# Redesigning a minibinder against a late embryogenesis abundant protein

The starting design is a helical minibinder of 84 residues that lays its first two helices against the target, a late embryogenesis abundant protein from Rikenellaceae.

Target: MRKFLLYLLLLAAAVSATSCRRAVEKAQRNIRFEGIEKIERQGLTGAEMVVRVMNNTGYKLQLGMAEIDIDYAGGRVGTIVLREPVEVPRRTTGSFRTLWRVKISDPLALYVLLRKVEAGDLSQIGVAYALEGRGGPAPVKISHDRMPLSEFLNTFGLTLQDVKNQLK

Starting design: LSKEDVEDFFRMMDELADEAENEEDFEELLEMAESFVKKFLRRLEEEGGENAEEIARFLIREYERFRRMVREKMERVRRRERRR

The predicted pose of the binder on its target:
């Protein structure tokens, strides 16, 4: 089963939020993550994720760095990192190819995590993330400390079933 | 932890080895398998149990089988590179 690495990639959702209050309010109206069309493994530790993004602003969006940390029972399982910068042109809604690399710190913990996910038990899985990029000329940094996987999914408007459907 | 867990892990590792394309990939797989084995044995020692020794022996047998298979695949890659 090649699904094991792909579970970690579910968590690579793009977020249009910014650190400035005004920018956050504007971004919510005009920048939207609209879903994941495809997740596909690329070699041993690589993955492609095709995401839909709406950029209804007059400036391009650039994602230069992204890191998603996955923990199980308080220990680090692995890290998913963006391989190449991503750009979303101004006034563009569409599908964007994103490339990721998975670094595994604890293969036993990964195995246990994957069995829990297959059984529907997400209770001990934690996620932290950091994103860096630009909206036009403005630098943007977004990060969040470890949160439960269920809270992470809710933050991006996803359910456990959405995750399972993408991994069929 | 059980024999089924060992079987499941190495089945996954075998699938990954079939997809590996270069020596670097195989080296990563060997490192991953070694890490799994060390952590699994530590967990068995901490938990104990009636079957811990049997499971540990099975784990080592599967690990040695996996290592041999990967080293054979690595040698095939090395032979192709020498012929270029």
């Amino acid at each position: 089963m090649r699904k094991f690495l792909l579970y970690l990639l579910l968590l690579a959702a793009a977020v249009s939020a910014t650190s400035c209050r005004r920018a956050v309010e504007k971004a919510q109206r005009n920048i939207r993550f609209e879903g994941i069309e495809k997740i596909e493994r690329q070699g041993l530790t690589g993955a492609e994720m095709v995401v839909r993004v709406m950029n209804n602003t007059g400036y391009k969006l650039q994602l230069g760095m992204a890191e998603i940390d996955i923990d199980y029972a308080g220990g680090r399982v692995g890290t998913i990192v963006l391989r190449e910068p991503v750009e979303v042109p101004r006034r563009t809604t569409g599908s964007f190819r994103t490339l990721w690399r998975v670094k595994i710190s604890d293969p036993l913990a990964l195995y246990v995590l994957l069995r829990k996910v297959e059984a529907g038990d997400l209770s001990q899985i934690g996620v932290a993330y950091a994103l860096e990029g630009r909206g036009g000329p403005a630098p943007v940094k977004i990060s969040h400390d470890r949160m439960p996987l269920s809270e992470f999914l809710n933050t991006f408007g996803l359910t456990l079933q959405d995750v399972k459907n993408q991994l069929k | 932890l059980s024999k089924e867990d060992v079987e499941d892990f190495f089945r996954m590792m075998d699938e990954l080895a079939d997809e590996a394309e270069n020596e670097e990939d195989f080296e990563e797989l060997l490192e991953m398998a070694e890490s799994f084995v060390k952590k699994f044995l530590r967990r068995l020692e901490e938990e104990g149990g009636e079957n811990a020794e049997e499971i540990a022996r099975f784990l080592i047998r599967e690990y040695e089988r996996f290592r041999r298979m990967v080293r054979e695949k690595m040698e095939r890659v090395r032979r192709r590179e020498r012929r270029r």

On binder helix 1, Asp5 and Asp8 hydrogen-bond to target Tyr111, while Asp5 and Glu19 form salt bridges with target Arg115 and Arg41, respectively. On helix 2, Met32, Ser35, Phe36 and Lys39 cover the target's Asp106, Pro107 and Leu108. Binder Leu16, Asp25 and Leu29 gather around Leu44 in a target loop.

All structures and outcomes here are computed, so they are plausible but untested by experiment.

## Step 1: Lys39Arg

What happens when arginine replaces lysine on binder helix 2?

Result: Lys39Arg is predicted to bind more tightly and becomes the running best. Lysine rests against target Asp106 and Leu108. Arginine keeps those contacts, adding a salt bridge with Asp106 and a hydrogen bond to the backbone of target Ser105. Since the charge is unchanged, the gain probably comes from its broader tip, which can reach both partners.

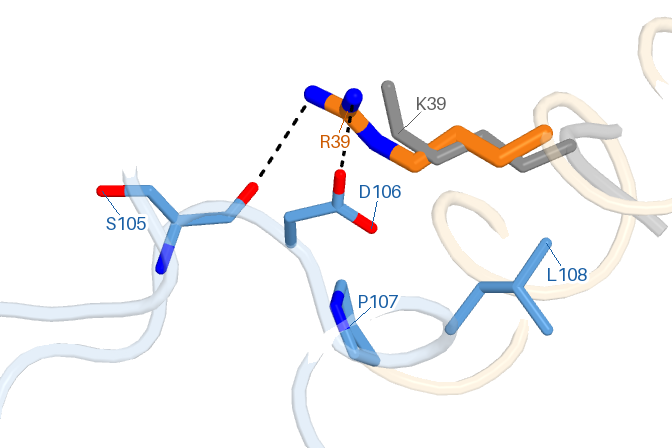
Lys39Arg beside target Ser105, Asp106 and Leu108, with the old side chain gray, the new one orange and target residues blue. These views use one predicted model apiece and draw its polar contacts as dashes; the text goes by what most predictions agree on, which may be fewer bonds.

## Step 2: Met12Leu/Asp25Leu/Met32Ile/Phe36Asp

How do these changes across both contacting helices fare?

Result: The variant is predicted to bind far more weakly and is dropped. Beforehand, binder Phe36 lies against target Pro107 and Leu108, and Asp25 against target Leu44; Met32 only grazes the target, and Met12 has no lasting contact. The variant cannot be placed reliably. A charge facing the nonpolar Pro107 and Leu108 is a plausible cause, but no change is isolated.

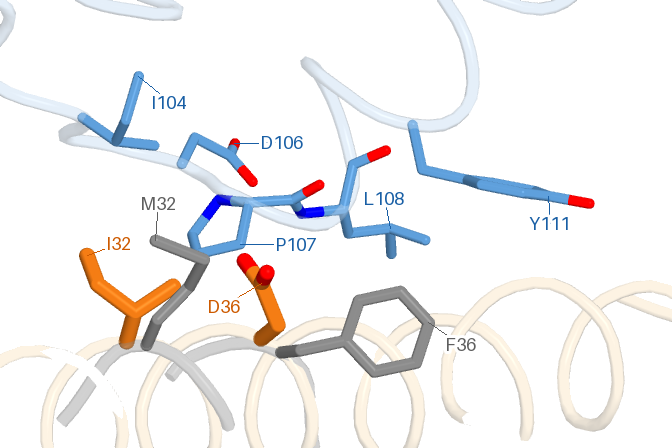
Phe36Asp and Met32Ile overlaid on the earlier pose, near target Ile104, Pro107 and Leu108.

## Step 3: Phe36Met

What if binder Phe36 alone changes, staying hydrophobic?

Result: Phe36Met is predicted to bind much more weakly, so phenylalanine stays. With the ring gone from target Pro107 and Leu108, no dependable arrangement emerges. Hydrophobicity alone seems insufficient: flexible methionine probably cannot reproduce the phenyl ring's broad, rigid surface.

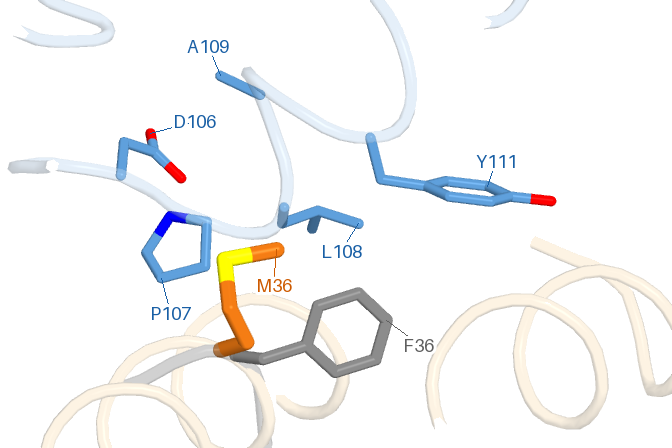
Phe36Met overlaid on the earlier pose, near target Pro107, Leu108 and Tyr111.

## Step 4: Asp8Phe

What does a ring on binder helix 1 do opposite target Tyr111?

Result: With Asp8Phe, the design is predicted to bind far more weakly, and the change is discarded. Phenylalanine still touches Tyr111 but cannot make aspartate's hydrogen bond. Binder Arg39 also loses its bond to the target's Ser105 backbone. Packing apparently does not compensate for these polar links.

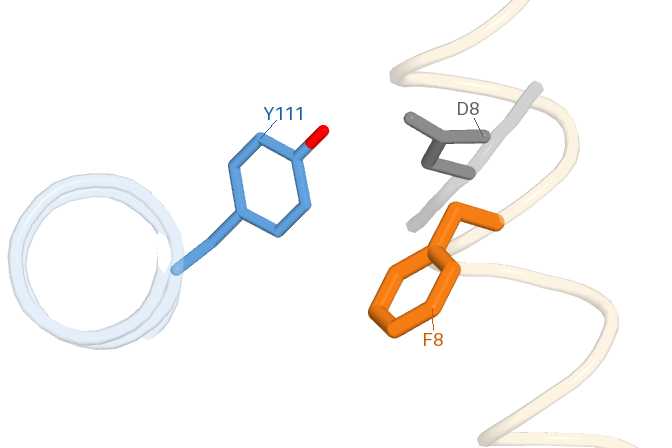
Asp8Phe beside target Tyr111.

## Step 5: Asp5Leu

How does leucine compare with the binder's similarly shaped Asp5?

Result: Asp5Leu is predicted to bind much more weakly and is set aside. Aspartate touches target Tyr111 and hydrogen-bonds to it, whereas the leucine variant has no trustworthy pose. Leucine cannot make that bond, which likely explains the loss.

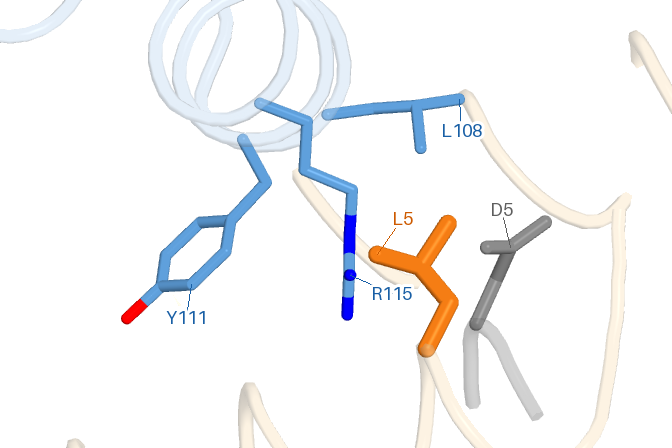
Asp5Leu near target Leu108, Tyr111 and Arg115.

## Step 6: Ala20Met

What follows from a longer side chain in the loop after binder helix 1?

Result: Ala20Met is predicted to bind more tightly and joins Lys39Arg in the running best. Alanine makes no lasting contact, but methionine reaches target Gly43 and Leu44. Binder Asp25 loses its contact with Leu44, a cost apparently outweighed by giving that leucine a nonpolar partner.

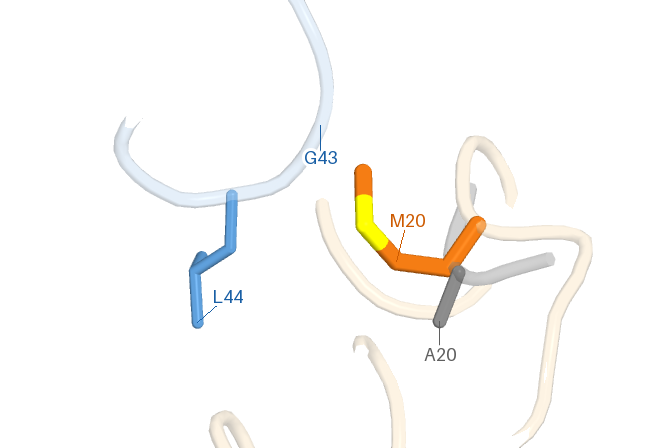
Ala20Met beside target Gly43 and Leu44.

## Step 7: Leu1Ile/Glu19Arg/Glu28Ala/Phe40Ile

How does the binder respond to a set that includes a charge reversal?

Result: This combination is predicted to bind far more weakly and is rejected. In the running best, Glu19 pairs with target Arg41 and Leu1 rests on target Leu108, while Glu28 and Phe40 make only glancing contacts. The variant's placement is uncertain. Arg19 may repel target Arg41, although the other changes could share the blame.

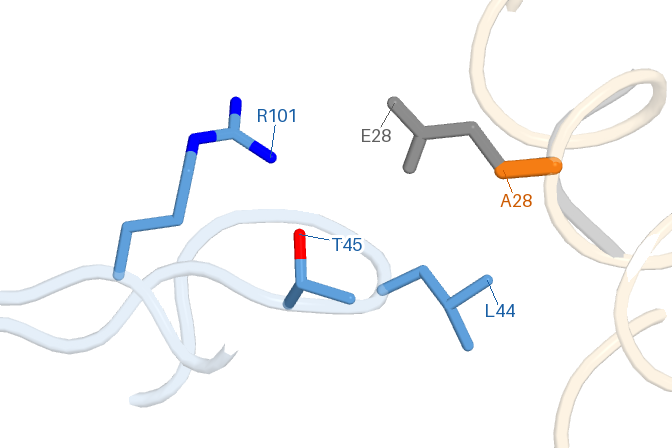
Glu28Ala overlaid on the earlier pose, near target Leu44, Thr45 and Arg101.

## Step 8: Glu4Gln/Glu28Leu/Leu29Met/Phe36Tyr

What happens when binder Phe36 gains a hydroxyl alongside these other changes?

Result: The design is predicted to bind much more weakly, so the running best stands. Binder Phe36 contacts target Pro107, Leu108 and Tyr111, Leu29 meets target Leu44, and both glutamates merely brush the target. No reliable pose remains after the changes. The hydroxyl may fit poorly in a largely nonpolar site, but its effect is not separated from the rest.

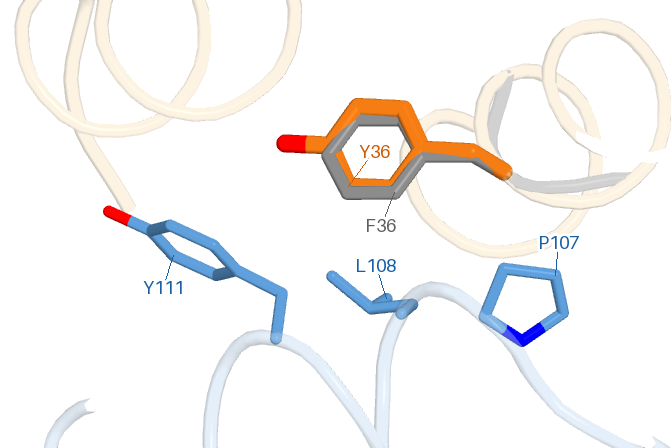
Phe36Tyr overlaid on the earlier pose, near target Pro107, Leu108 and Tyr111.

## Step 9: Asn51Asp

Does adding negative charge to a binder loop matter?

Result: Asn51Asp is predicted to bind about as tightly as the running best and is not kept. Neither residue makes steady contact with the target, so the charge has no evident partner there.

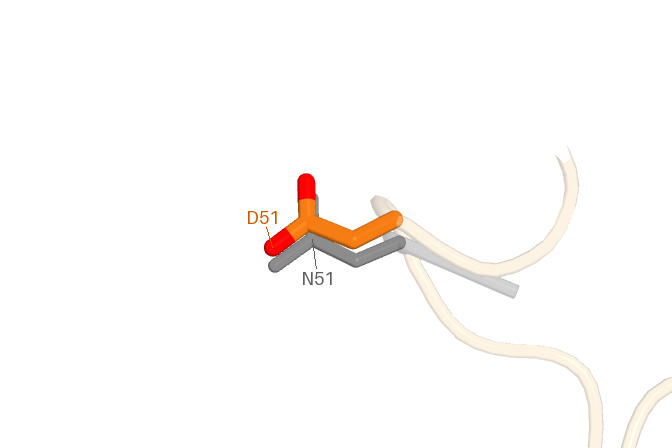
Asn51Asp, with no target residue close enough to draw.

## Step 10: Glu31Asp

What is the effect of shortening an acidic side chain on binder helix 2?

Result: Glu31Asp leaves predicted binding essentially unchanged, and glutamate stays. Although this helix contacts the target, position 31 has no consistent part in the interface at either length.

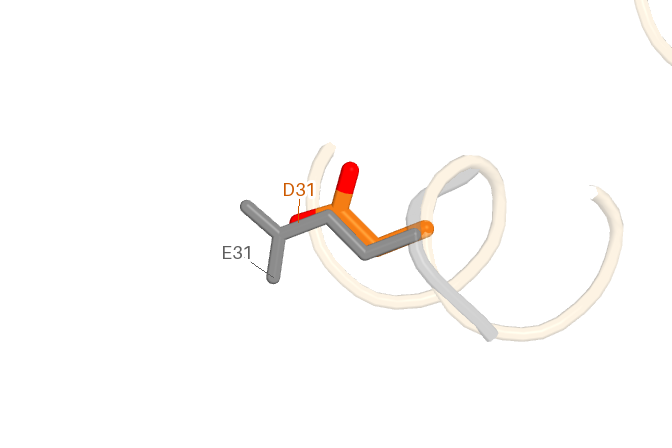
Glu31Asp, with no target residue within drawing range.

## Step 11: Glu53Pro

How does proline fare in binder helix 3?

Result: Predicted binding is about the same with Glu53Pro, which is not adopted. Neither side chain engages the target. Proline can disrupt helices, but no cost shows here.

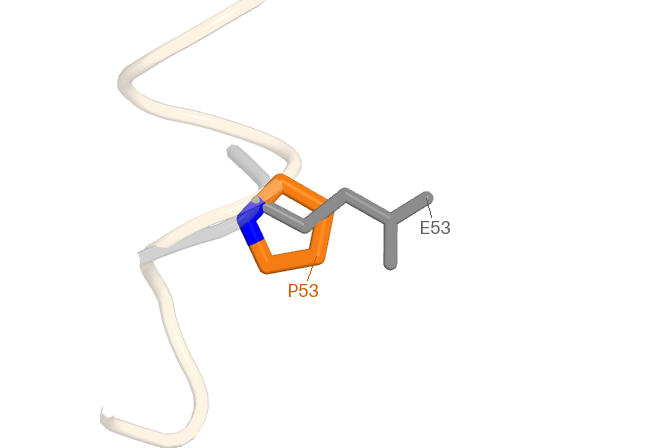
Glu53Pro, with no target residue near enough to show.

## Step 12: Asp8His

What does histidine do at binder position 8?

Result: Asp8His is predicted to bind about equally well, and aspartate is retained. Histidine preserves the hydrogen bond and packing with target Tyr111, and lies against target Arg115 where aspartate makes a salt bridge. Together with Asp8Phe, this suggests that hydrogen bonding matters more here than charge, and that a ring can fit.

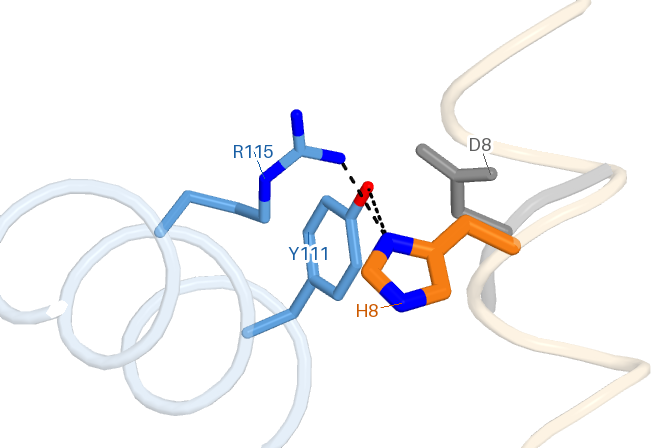
Asp8His beside target Tyr111 and Arg115.

## Step 13: Ser2Gly/Glu28Gly/Met32Ile/Lys38Arg

What comes of giving the binder two glycines, an isoleucine and an arginine?

Result: The variant is predicted to bind more tightly, and all four changes enter the running best. Ile32 touches target Leu44 and Pro107, as methionine does. Position 28 still skims Leu44 but no longer target Thr45 or Arg101, and positions 2 and 38 remain uninvolved. Elsewhere, binder Leu16 gains contact with target Arg41, and Asp25 returns to Leu44. The helices may settle a little differently, but no single change can be credited.

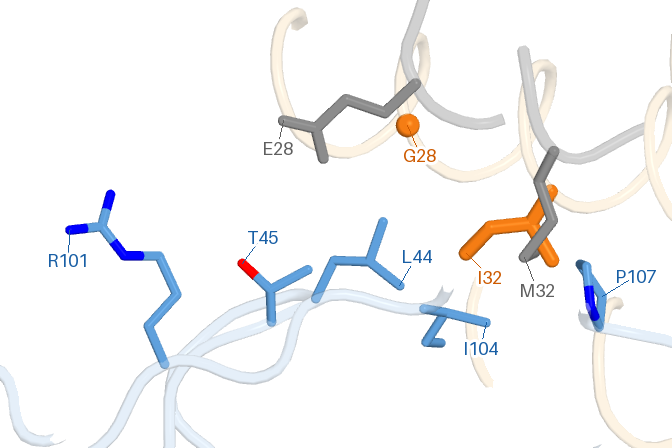
Met32Ile and Glu28Gly near target Leu44, Thr45, Arg101 and Pro107.

## Step 14: Asp5Asn/Arg11Trp/Arg39Glu/Phe40Tyr

What happens when charges change on both contacting helices?

Result: This set is predicted to bind far more weakly and is dropped. Binder Asp5 and Arg39 form salt bridges with target Arg115 and Asp106, respectively, while Arg11 and Phe40 have little or no contact. The variant finds no convincing pose. Asn5 cannot form its bridge, and Glu39 would face a like charge; both are likely culprits, though neither is isolated.

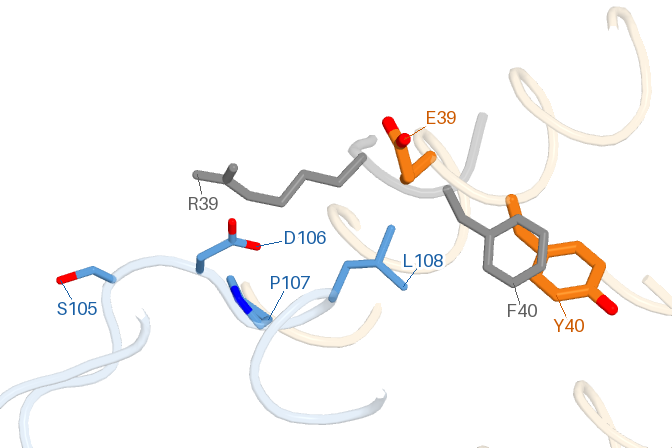
Arg39Glu and Phe40Tyr near target Ser105, Asp106 and Leu108.

## Step 15: Met74Lys

Does a positive charge in binder helix 3 make a difference?

Result: Met74Lys is predicted to bind much as before and is not carried forward. Neither residue holds a contact with the target, which fits the unchanged outcome.

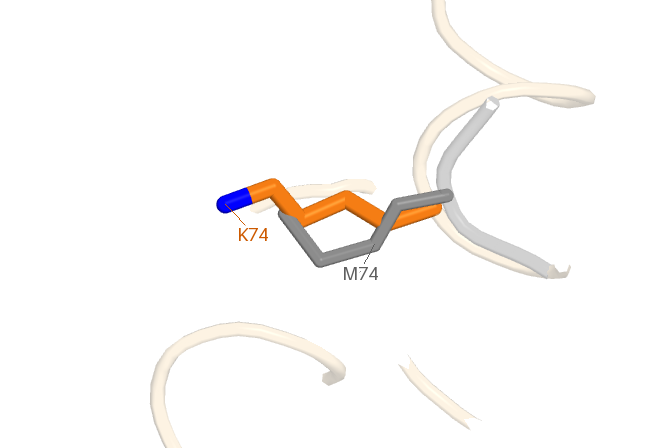
Met74Lys, with no target residue close enough to appear.

## The final design: Ser2Gly/Ala20Met/Glu28Gly/Met32Ile/Lys38Arg/Lys39Arg

The overall best comes from step 13. It has a confidently modelled interface and is predicted to bind far more tightly than the start.

Final design: LGKEDVEDFFRMMDELADEMENEEDFEGLLEIAESFVRRFLRRLEEEGGENAEEIARFLIREYERFRRMVREKMERVRRRERRR

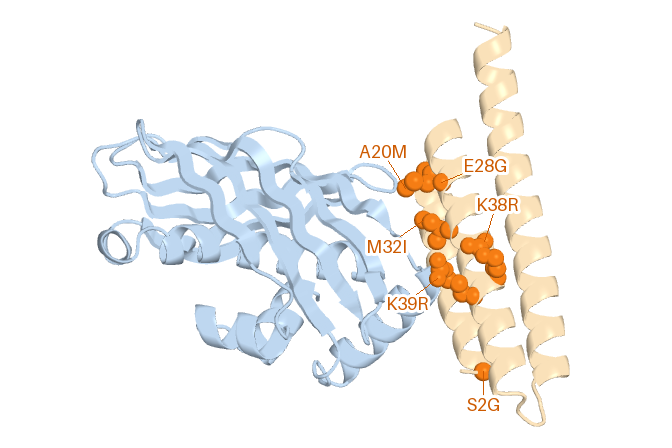
The final complex, with the target pale blue, the binder pale orange and side chains that differ from the start as orange spheres.

## What this target wants

The predictions favor nonpolar cover for two target patches. Binder Phe36 supplies a phenyl ring over Pro107 and Leu108, while binder Met20, Leu29 and Ile32 surround Leu44.

Around these patches, they favor matched polar partners: binder Asp5 for target Tyr111 and Arg115, aspartate or histidine at position 8 for Tyr111, binder Arg39 for target Asp106 and the Ser105 backbone, and probably binder Glu19 for target Arg41.

They argue against replacing Phe36, putting purely nonpolar side chains at positions 5 or 8 and, less certainly, reversing the charges at 19 or 39. Single changes away from the interface bring no predicted gain.